Interface mutations in a nanobody designed against a ketosteroid isomerase-like protein

The surface covered by this nanobody, on a ketosteroid isomerase-like protein from Planococcus, consists mainly of a helix, the acidic loop that follows it and a largely hydrophobic patch of neighboring strands. All structures and outcomes described here are computed predictions, and no binding is measured.

Target sequence: MFAEVSDVFKNYKDAVYEKDVEKFLAPYAPDVQLYDCWNSWEYNGIEEWKAAVTEWFIGLEEGMWLRTELSGESSKENTDLAHVQGNMSFAAVDGEGKELRKMVNRFTFLLEKVDGSWQITHEHSSLPISTEDSKAIFG

Starting nanobody sequence: EVQLVESGGGLVQPGRSLTLSCAASGSTLSTSGMGWYRQAPGKQRELVAAINKTLTYIADSVKGRFTISRDNAKNSIYLQMNSLRPEDTALYYCARYDDTFFPKKYWGQGTQVTVSS

The predicted pose of the binder on its target:
């Protein structure tokens, strides 16, 4: 299913654009742990993550899609373990492809290969926080 | 300004049904997702069901018993709650989503649902 680590990230991009919750979740391990940038301290297990992702996709405006791109990535991979880190941009586009808004978060993914398929076992996304006003610094 | 008006809560016996409704007013109408959340005493607020034009979500804990629907002409959503159980007792909140990147929500005041013998 996800024979290469790059298949996981292609799936991420496609599922976000399609707003397809089940497709998005497919490479996540059942016991995945996430430290997501927004709102919650953590998500433990696929069921908590499914609820968060569903809320995210339902909250997207009609007539708008998100294009994602991982850039500046650095990775290391052996036979059954991998990590990938970089900047994930999220660009909101309309039905004509015009970019309306864009945001970038820092991401680190830890992956494990199980039965020939790569799974995300941990995901961390962040923005730095300014000590002057306790606000996020956007890239 | 977005306003959300919930109704339909009450005291019911286990096994009975209720229909909650939530009407939204304001500048963003048919393009916004909306949802139902609930908060039981001592628990965190949790998503129960949500809907937009193309997607529907029902939490696993209520799947098969609750359904969500929308009426775009009235900017309203409904939660049909069947086969109610004591563990469904909670304050039920309507929410409307406002942001693409930061899921900011507008909240109603909540309507109480109490399921007891």
């Amino acid at each position: 299913m996800f024979a290469e680590v790059s298949d996981v990230f292609k799936n991420y991009k496609d599922a976000v654009y399609e707003k397809d919750v089940e497709k998005f979740l497919a490479p996540y391990a059942p016991d995945v742990q996430l430290y997501d940038c927004w709102n919650s301290w953590e998500y433990n297990g696929i069921e908590e993550w499914k609820a968060a992702v569903t809320e995210w996709f339902i909250g997207l405006e009609e007539g708008m899609w998100l294009r994602t791109e991982l850039s500046g990535e650095s990775s290391k991979e052996n036979t059954d373990l991998a990590h990938v880190q970089g900047n994930m941009s999220f660009a909101a586009v309309d039905g004509e492809g015009k970019e309306l808004r864009k945001m970038v978060n820092r991401f680190t993914f830890l992956l494990e290969k199980v039965d020939g398929s790569w799974q995300i076992t941990h995901e961390h996304s962040s923005l730095p926080i300014s000590t002057e006003d306790s606000k996020a610094i956007f890239g | 300004e977005v306003q959300l008006v919930e109704s339909g809560g009450g005291l019911v016996q286990p096994g009975r049904s209720l229909t909650l409704s939530c009407a939204a007013s304001g500048s963003t109408l048919s393009t916004s997702g909306m949802g139902w959340y609930r908060q039981a005493p001592g628990k965190q607020r949790e998503l129960v069901a949500a809907i937009n034009k193309t997607l529907t979500y029902i939490a696993d804990s209520v799947k098969g018993r609750f359904t969500i629907s929308r009426d775009n002409a009235k900017n309203s959503i409904y939660l049909q709650m069947n086969s109610l159980r004591p563990e469904d007792t909670a304050l039920y909140y309507c929410a409307r989503y406002d942001d693409t990147f930061f899921p900011k929500k507008y909240w109603g005041q909540g309507t109480q649902v109490t399921v007891s013998s």

Residues are numbered sequentially along each chain, without an antibody scheme. Initially, binder Tyr37, Leu47, Tyr97 and Lys105 surround Glu55 of the target helix, CDR2 meets target Ile58 and Glu62, and Phe101 of CDR3 lies against the strands. Each design is made from, and compared with, the best sequence so far, called the parent sequence.

Design 1. Following D99S and P103V, the complex shows improved predicted binding. In CDR3, Asp99 has no stable partner, whereas Ser99 rests against target Gly59. Pro103 only grazes target Asn39, while Val103 hydrogen-bonds to it through its backbone and packs against target Glu55 and Trp56. Removing a negative charge near an acidic surface may help, as may freeing the backbone from the proline ring. Both mutations are carried forward.

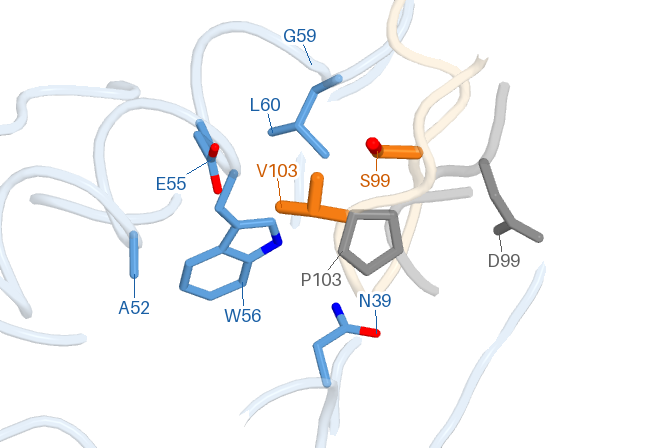
D99S and P103V near target Asn39, Glu55, Trp56 and Gly59, with old side chains gray, new ones orange and target residues blue. Each close-up shows one of several predicted models, with close polar atoms joined by dashes; the description keeps to bonds found in a majority of the models.

Design 2. In the model, Y97N with F101W appears to compromise binding severely. In the parent's CDR3, Tyr97 covers target Glu55, Ile58 and Gly59, and Phe101 contacts target Leu66, Phe90, Ala92 and Arg101 through Met103. The mutant cannot be placed reliably, so its contacts are unknown. Asparagine may be too small and polar, or tryptophan too bulky.

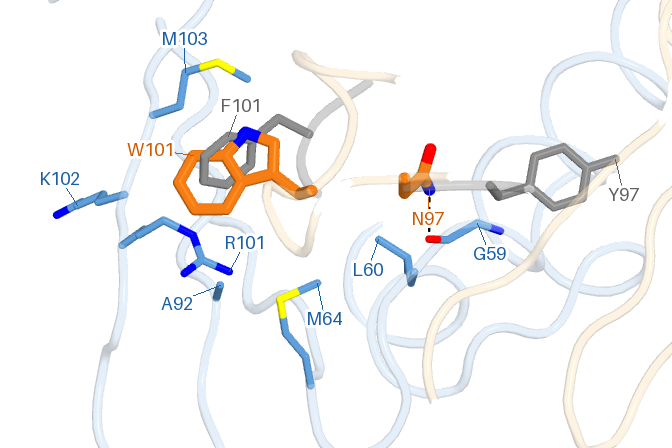
F101W and Y97N with target Gly59, Ala92, Arg101 and Met103.

Design 3. The predicted result for S32F with Y97N is a large loss of binding. In CDR1, Phe32 trades serine's hydrogen bond to the target Gly59 backbone for packing against Glu61. Asn97 retains only a glancing contact with target Gly59, and binder Val103 loses its packing on the helix. Reduced coverage of the helix is a plausible cause, although neither mutation is isolated.

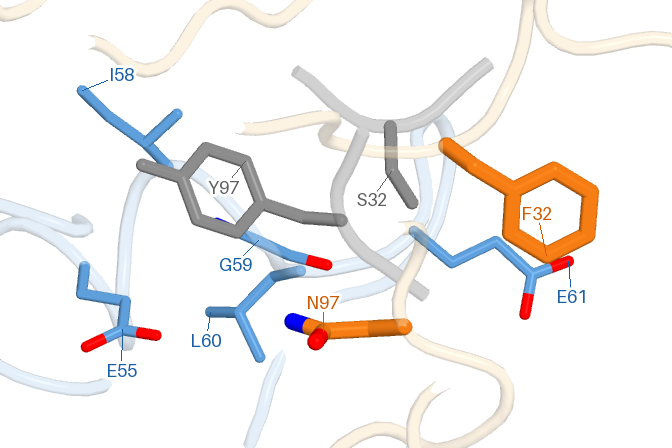
Y97N and S32F with target Glu55, Ile58, Gly59 and Glu61.

Design 4. The N52Y, F102Y variant is predicted to bind far less tightly than the parent sequence. In CDR2, Tyr52 still touches target Ile58 but lacks asparagine's hydrogen bond to its backbone, and binder Leu55 loses contact with Ile58. Either ring at CDR3 position 102 lies against target Trp38, so the contacts point toward position 52.

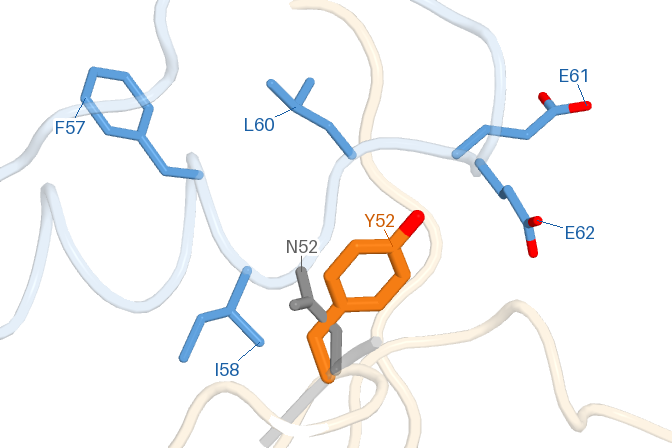
N52Y with target Phe57, Ile58 and Glu62.

Design 5. Following T31S, L55M and T100D, modelled binding improves. In CDR3, Asp100 keeps threonine's backbone hydrogen bond to target Trp56 and its packing against Met64, while a hydrogen bond to target Arg101 becomes a salt bridge. Met55 in CDR2 contacts target Phe57 and Ile58 as leucine does. Ser31 in CDR1 stops packing against target Glu62 but remains hydrogen-bonded to its backbone. The charge pair is a reasonable, unproven explanation, and all three mutations are retained.

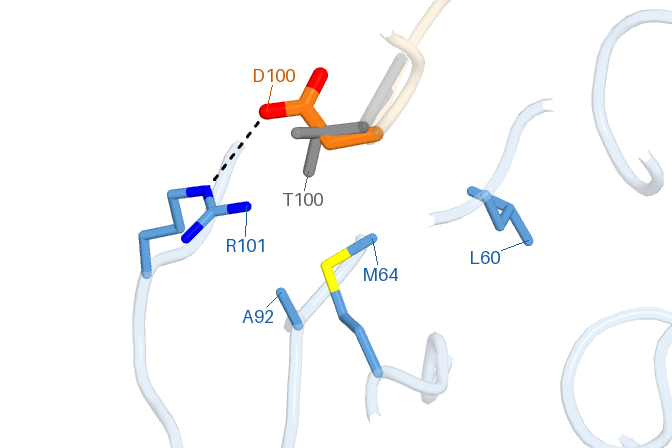
T100D with target Met64, Ala92 and Arg101.

Design 6. Together, N52W, D98Q and D100W appear to weaken predicted binding greatly. Trp52 loses the hydrogen bond to target Ile58, and binder Met55 loses its helix contacts. Trp100 reaches target Ala92 and Leu100 but gives up the Arg101 salt bridge and the Trp56 hydrogen bond. CDR3 position 98 only brushes target Gly59 in either form. The added bulk seems a poor substitute for these polar bonds.

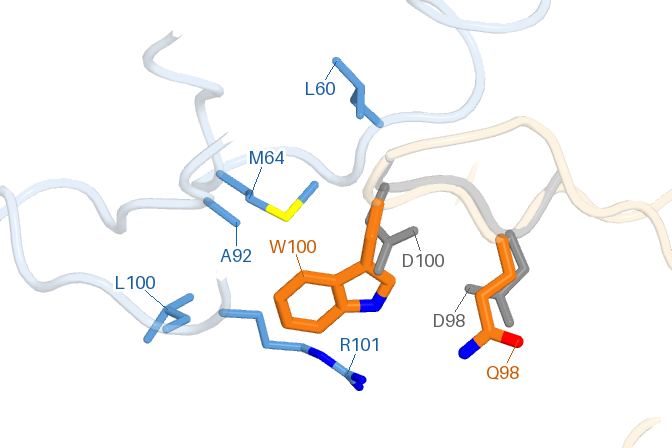
D100W and D98Q with target Met64, Ala92, Leu100 and Arg101.

Design 7. The computed result for T56V with S99R is a loss of binding. CDR2 position 56 stays at the margin of target Ile58. Ser99 makes a backbone hydrogen bond with target Gly59 and sits against Gly59 and Leu60, whereas Arg99 scarcely contacts Gly59. Binder Asp100 also loses its bond to target Trp56. Arginine probably fits poorly this close to the helix, despite a new salt bridge from binder Arg70 to target Glu62.

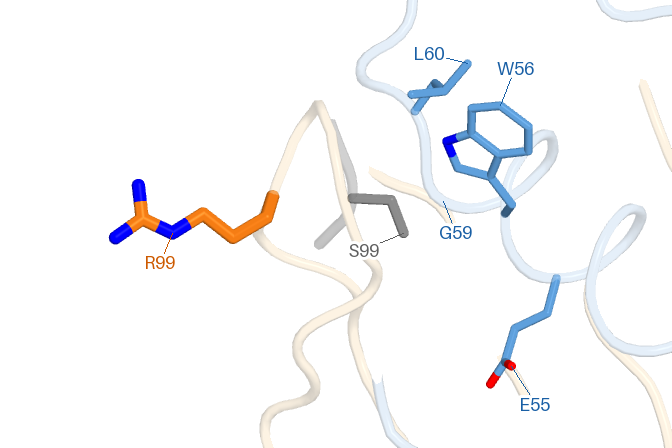
S99R with target Trp56, Gly59 and Leu60.

Design 8. The S31N, Y97K variant is expected to bind much more weakly than the parent sequence. No dependable arrangement emerges, leaving the fate of Ser31's backbone bond to target Glu62 and Tyr97's helix contacts unknown. Although target Glu55 is acidic, a flexible, charged lysine may replace the ring's packing surface poorly.

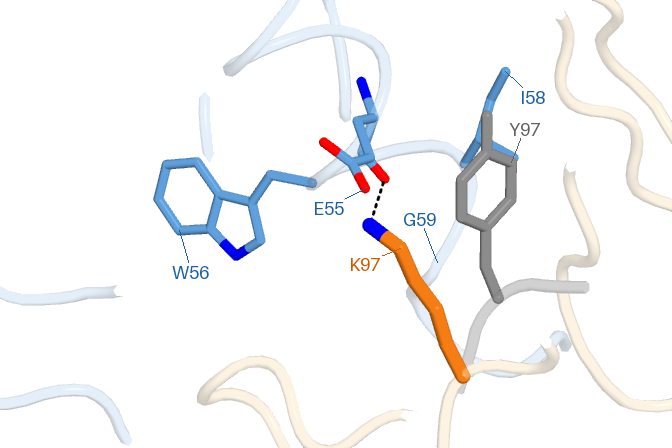
Y97K with target Glu55, Ile58 and Gly59.

Design 9. Following K53S and K105R, the complex shows stronger predicted binding. In CDR2, Ser53 replaces lysine's packing and salt bridge at target Glu62 with a hydrogen bond. In CDR3, Arg105 preserves the salt bridge to target Glu55. Binder Ser31, Leu47 and Tyr57 gain packing against target Glu62, Glu55 and Ala51, respectively, while binder Tyr37 loses its packing against Glu55. The gain may reflect a better overall fit, and both mutations enter the parent sequence.

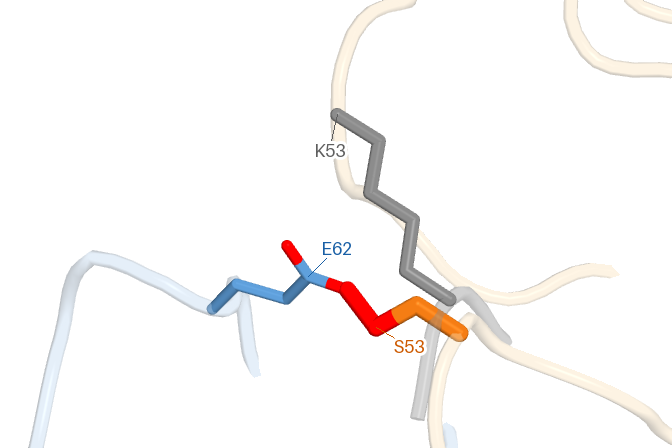
K53S with target Glu62.

Design 10. In the model, Y97H with V103A appears to impair binding sharply. His97 contacts target Glu55 and Gly59 but no longer Ile58. Ala103 loses valine's contacts with target Glu55 and Trp56 and merely skims Asn39, and the bond from binder Asp100 to target Trp56 disappears. Histidine's polarity, alanine's small size or both could be responsible.

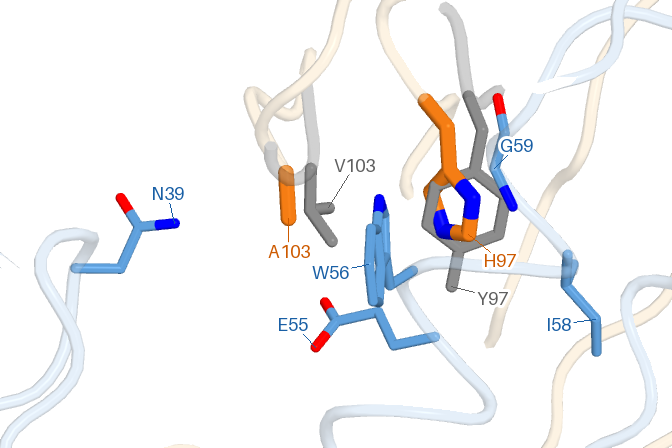
Y97H and V103A with target Asn39, Glu55, Trp56 and Ile58.

Design 11. The prediction for S32T with Y97I is essentially no change in binding. Neither residue at binder position 32 holds a steady contact. Ile97 keeps target Glu55 and Gly59 but loses Ile58, while binder Ser99 gains packing and a hydrogen bond at target Trp56. A nonpolar side chain apparently can stand in for the ring. The parent sequence is kept.

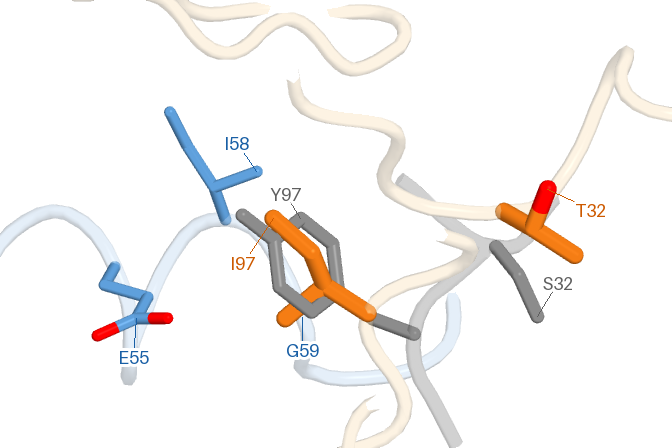
Y97I and S32T with target Glu55, Ile58 and Gly59.

Design 12. The L29S, Y97I variant is predicted to bind about as tightly as the parent sequence. CDR1 position 29 has no persistent target contact before or after, and Ile97 again covers target Glu55 and Gly59 without Ile58. This supports isoleucine as a tolerated replacement, but neither mutation is adopted.

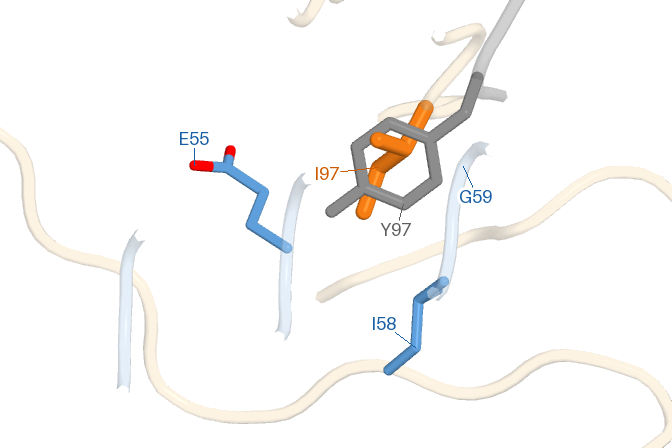
Y97I beside target Glu55, Ile58 and Gly59.

Design 13. Following Y97I and F102G, modelled binding is about unchanged. Ile97 behaves as before, and Gly102 gives up nearly all of phenylalanine's contact with target Trp38. Comparison with designs 11 and 12 suggests that this aromatic contact contributes little. The parent sequence stands.

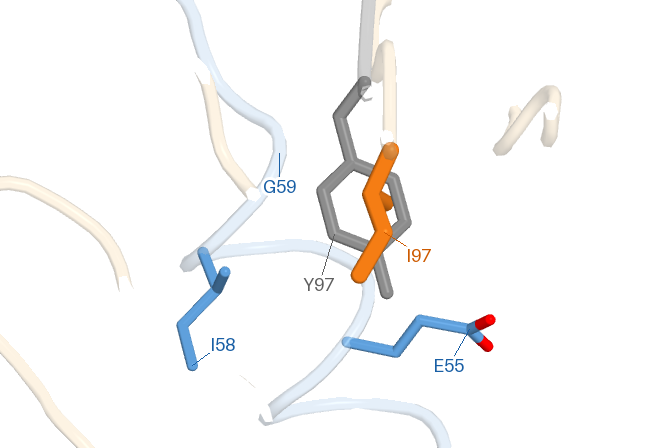
Y97I shown with target Glu55, Ile58 and Gly59.

Design 14. T56F with F101Y appears neutral for predicted binding. Phe56, like threonine, remains peripheral, grazing target Thr54 and Ile58. Tyr101 loses target Leu66 and Ala92, keeps the other strand contacts and adds a hydrogen bond to the target Lys102 backbone, which may offset the lost packing. Neither mutation is retained.

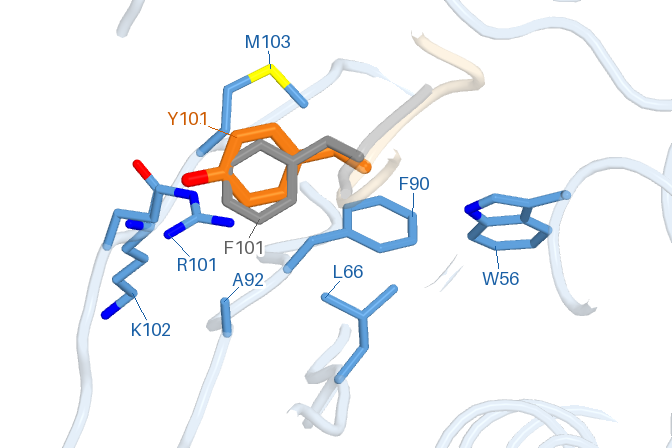
F101Y with target Leu66, Phe90, Ala92 and Lys102.

Design 15. The predicted result for S53Y with F102N is a loss of binding. Tyr53 exchanges serine's hydrogen bond to target Glu62 for one to Lys19 and lies against Glu61 and Glu62. Asn102 still contacts target Trp38. These local contacts do not clearly explain the loss, though binder Leu47, Tyr57 and Asp100 each shed some packing.

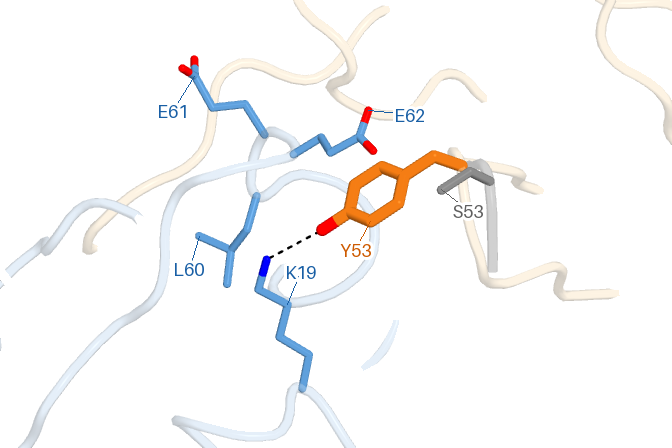
S53Y with target Lys19, Glu61 and Glu62.

Design 16. The G33F, D100I variant is expected to bind far less tightly than the parent sequence. In CDR1, Gly33 hardly reaches target Ile58, whereas Phe33 presses against Ile58 and Gly59. Ile100 contacts target Met64, Ala92 and Arg101 but lacks the salt bridge and the bond to Trp56. The nanobody shifts on the target, so crowding and lost polar anchoring may both contribute.

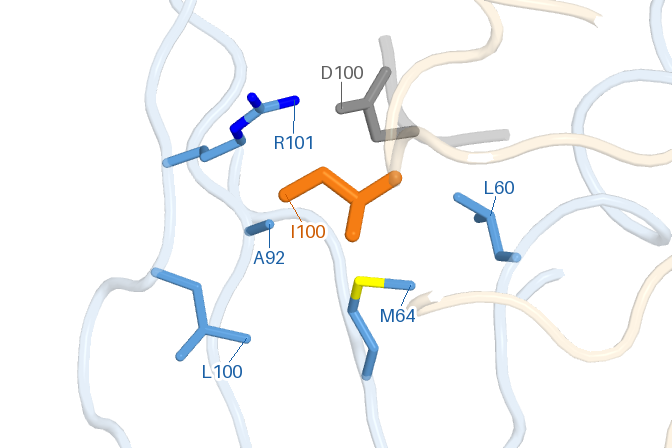
D100I with target Met64, Ala92 and Arg101.

The best sequence overall is design 9, carrying T31S, K53S, L55M, D99S, T100D, P103V and K105R. Its interface is modelled with confidence, and its predicted binding is far better than that of the starting nanobody.

Final nanobody sequence: EVQLVESGGGLVQPGRSLTLSCAASGSTLSSSGMGWYRQAPGKQRELVAAINSTMTYIADSVKGRFTISRDNAKNSIYLQMNSLRPEDTALYYCARYDSDFFVKRYWGQGTQVTVSS

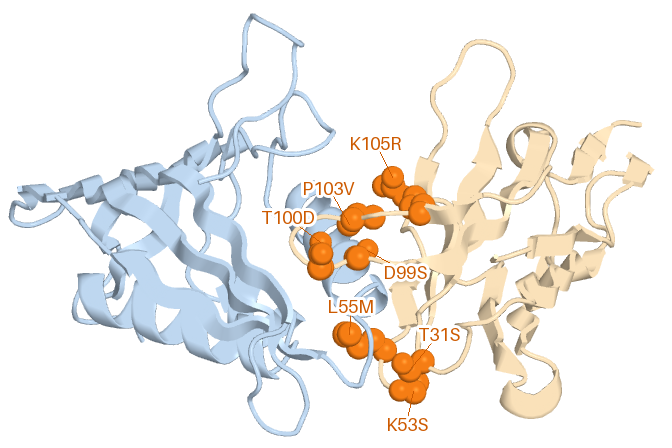
The final complex, with the target pale blue, the binder pale orange and side chains that differ from the start as orange spheres.

The predictions favor a binder that closely covers the target helix from Glu55 to Gly59. This involves tyrosine or isoleucine at binder position 97, a small serine at 99, valine at 103 and a positive charge at 105 facing target Glu55. In CDR2, they favor Asn52 bonded to the target Ile58 backbone, a hydrophobic residue at 55 and a compact serine at 53 beside target Glu62. Over the strands, they favor binder Asp100 paired with target Arg101, and phenylalanine or tyrosine at binder position 101. Binder positions 29, 56 and 102 appear more permissive.

The predictions disfavor designs with asparagine, histidine or lysine at binder position 97, large rings at 33, 52 or 53, arginine at 99, hydrophobic residues at 100 or alanine at 103. Because every design combines mutations, these preferences for individual positions remain inferences.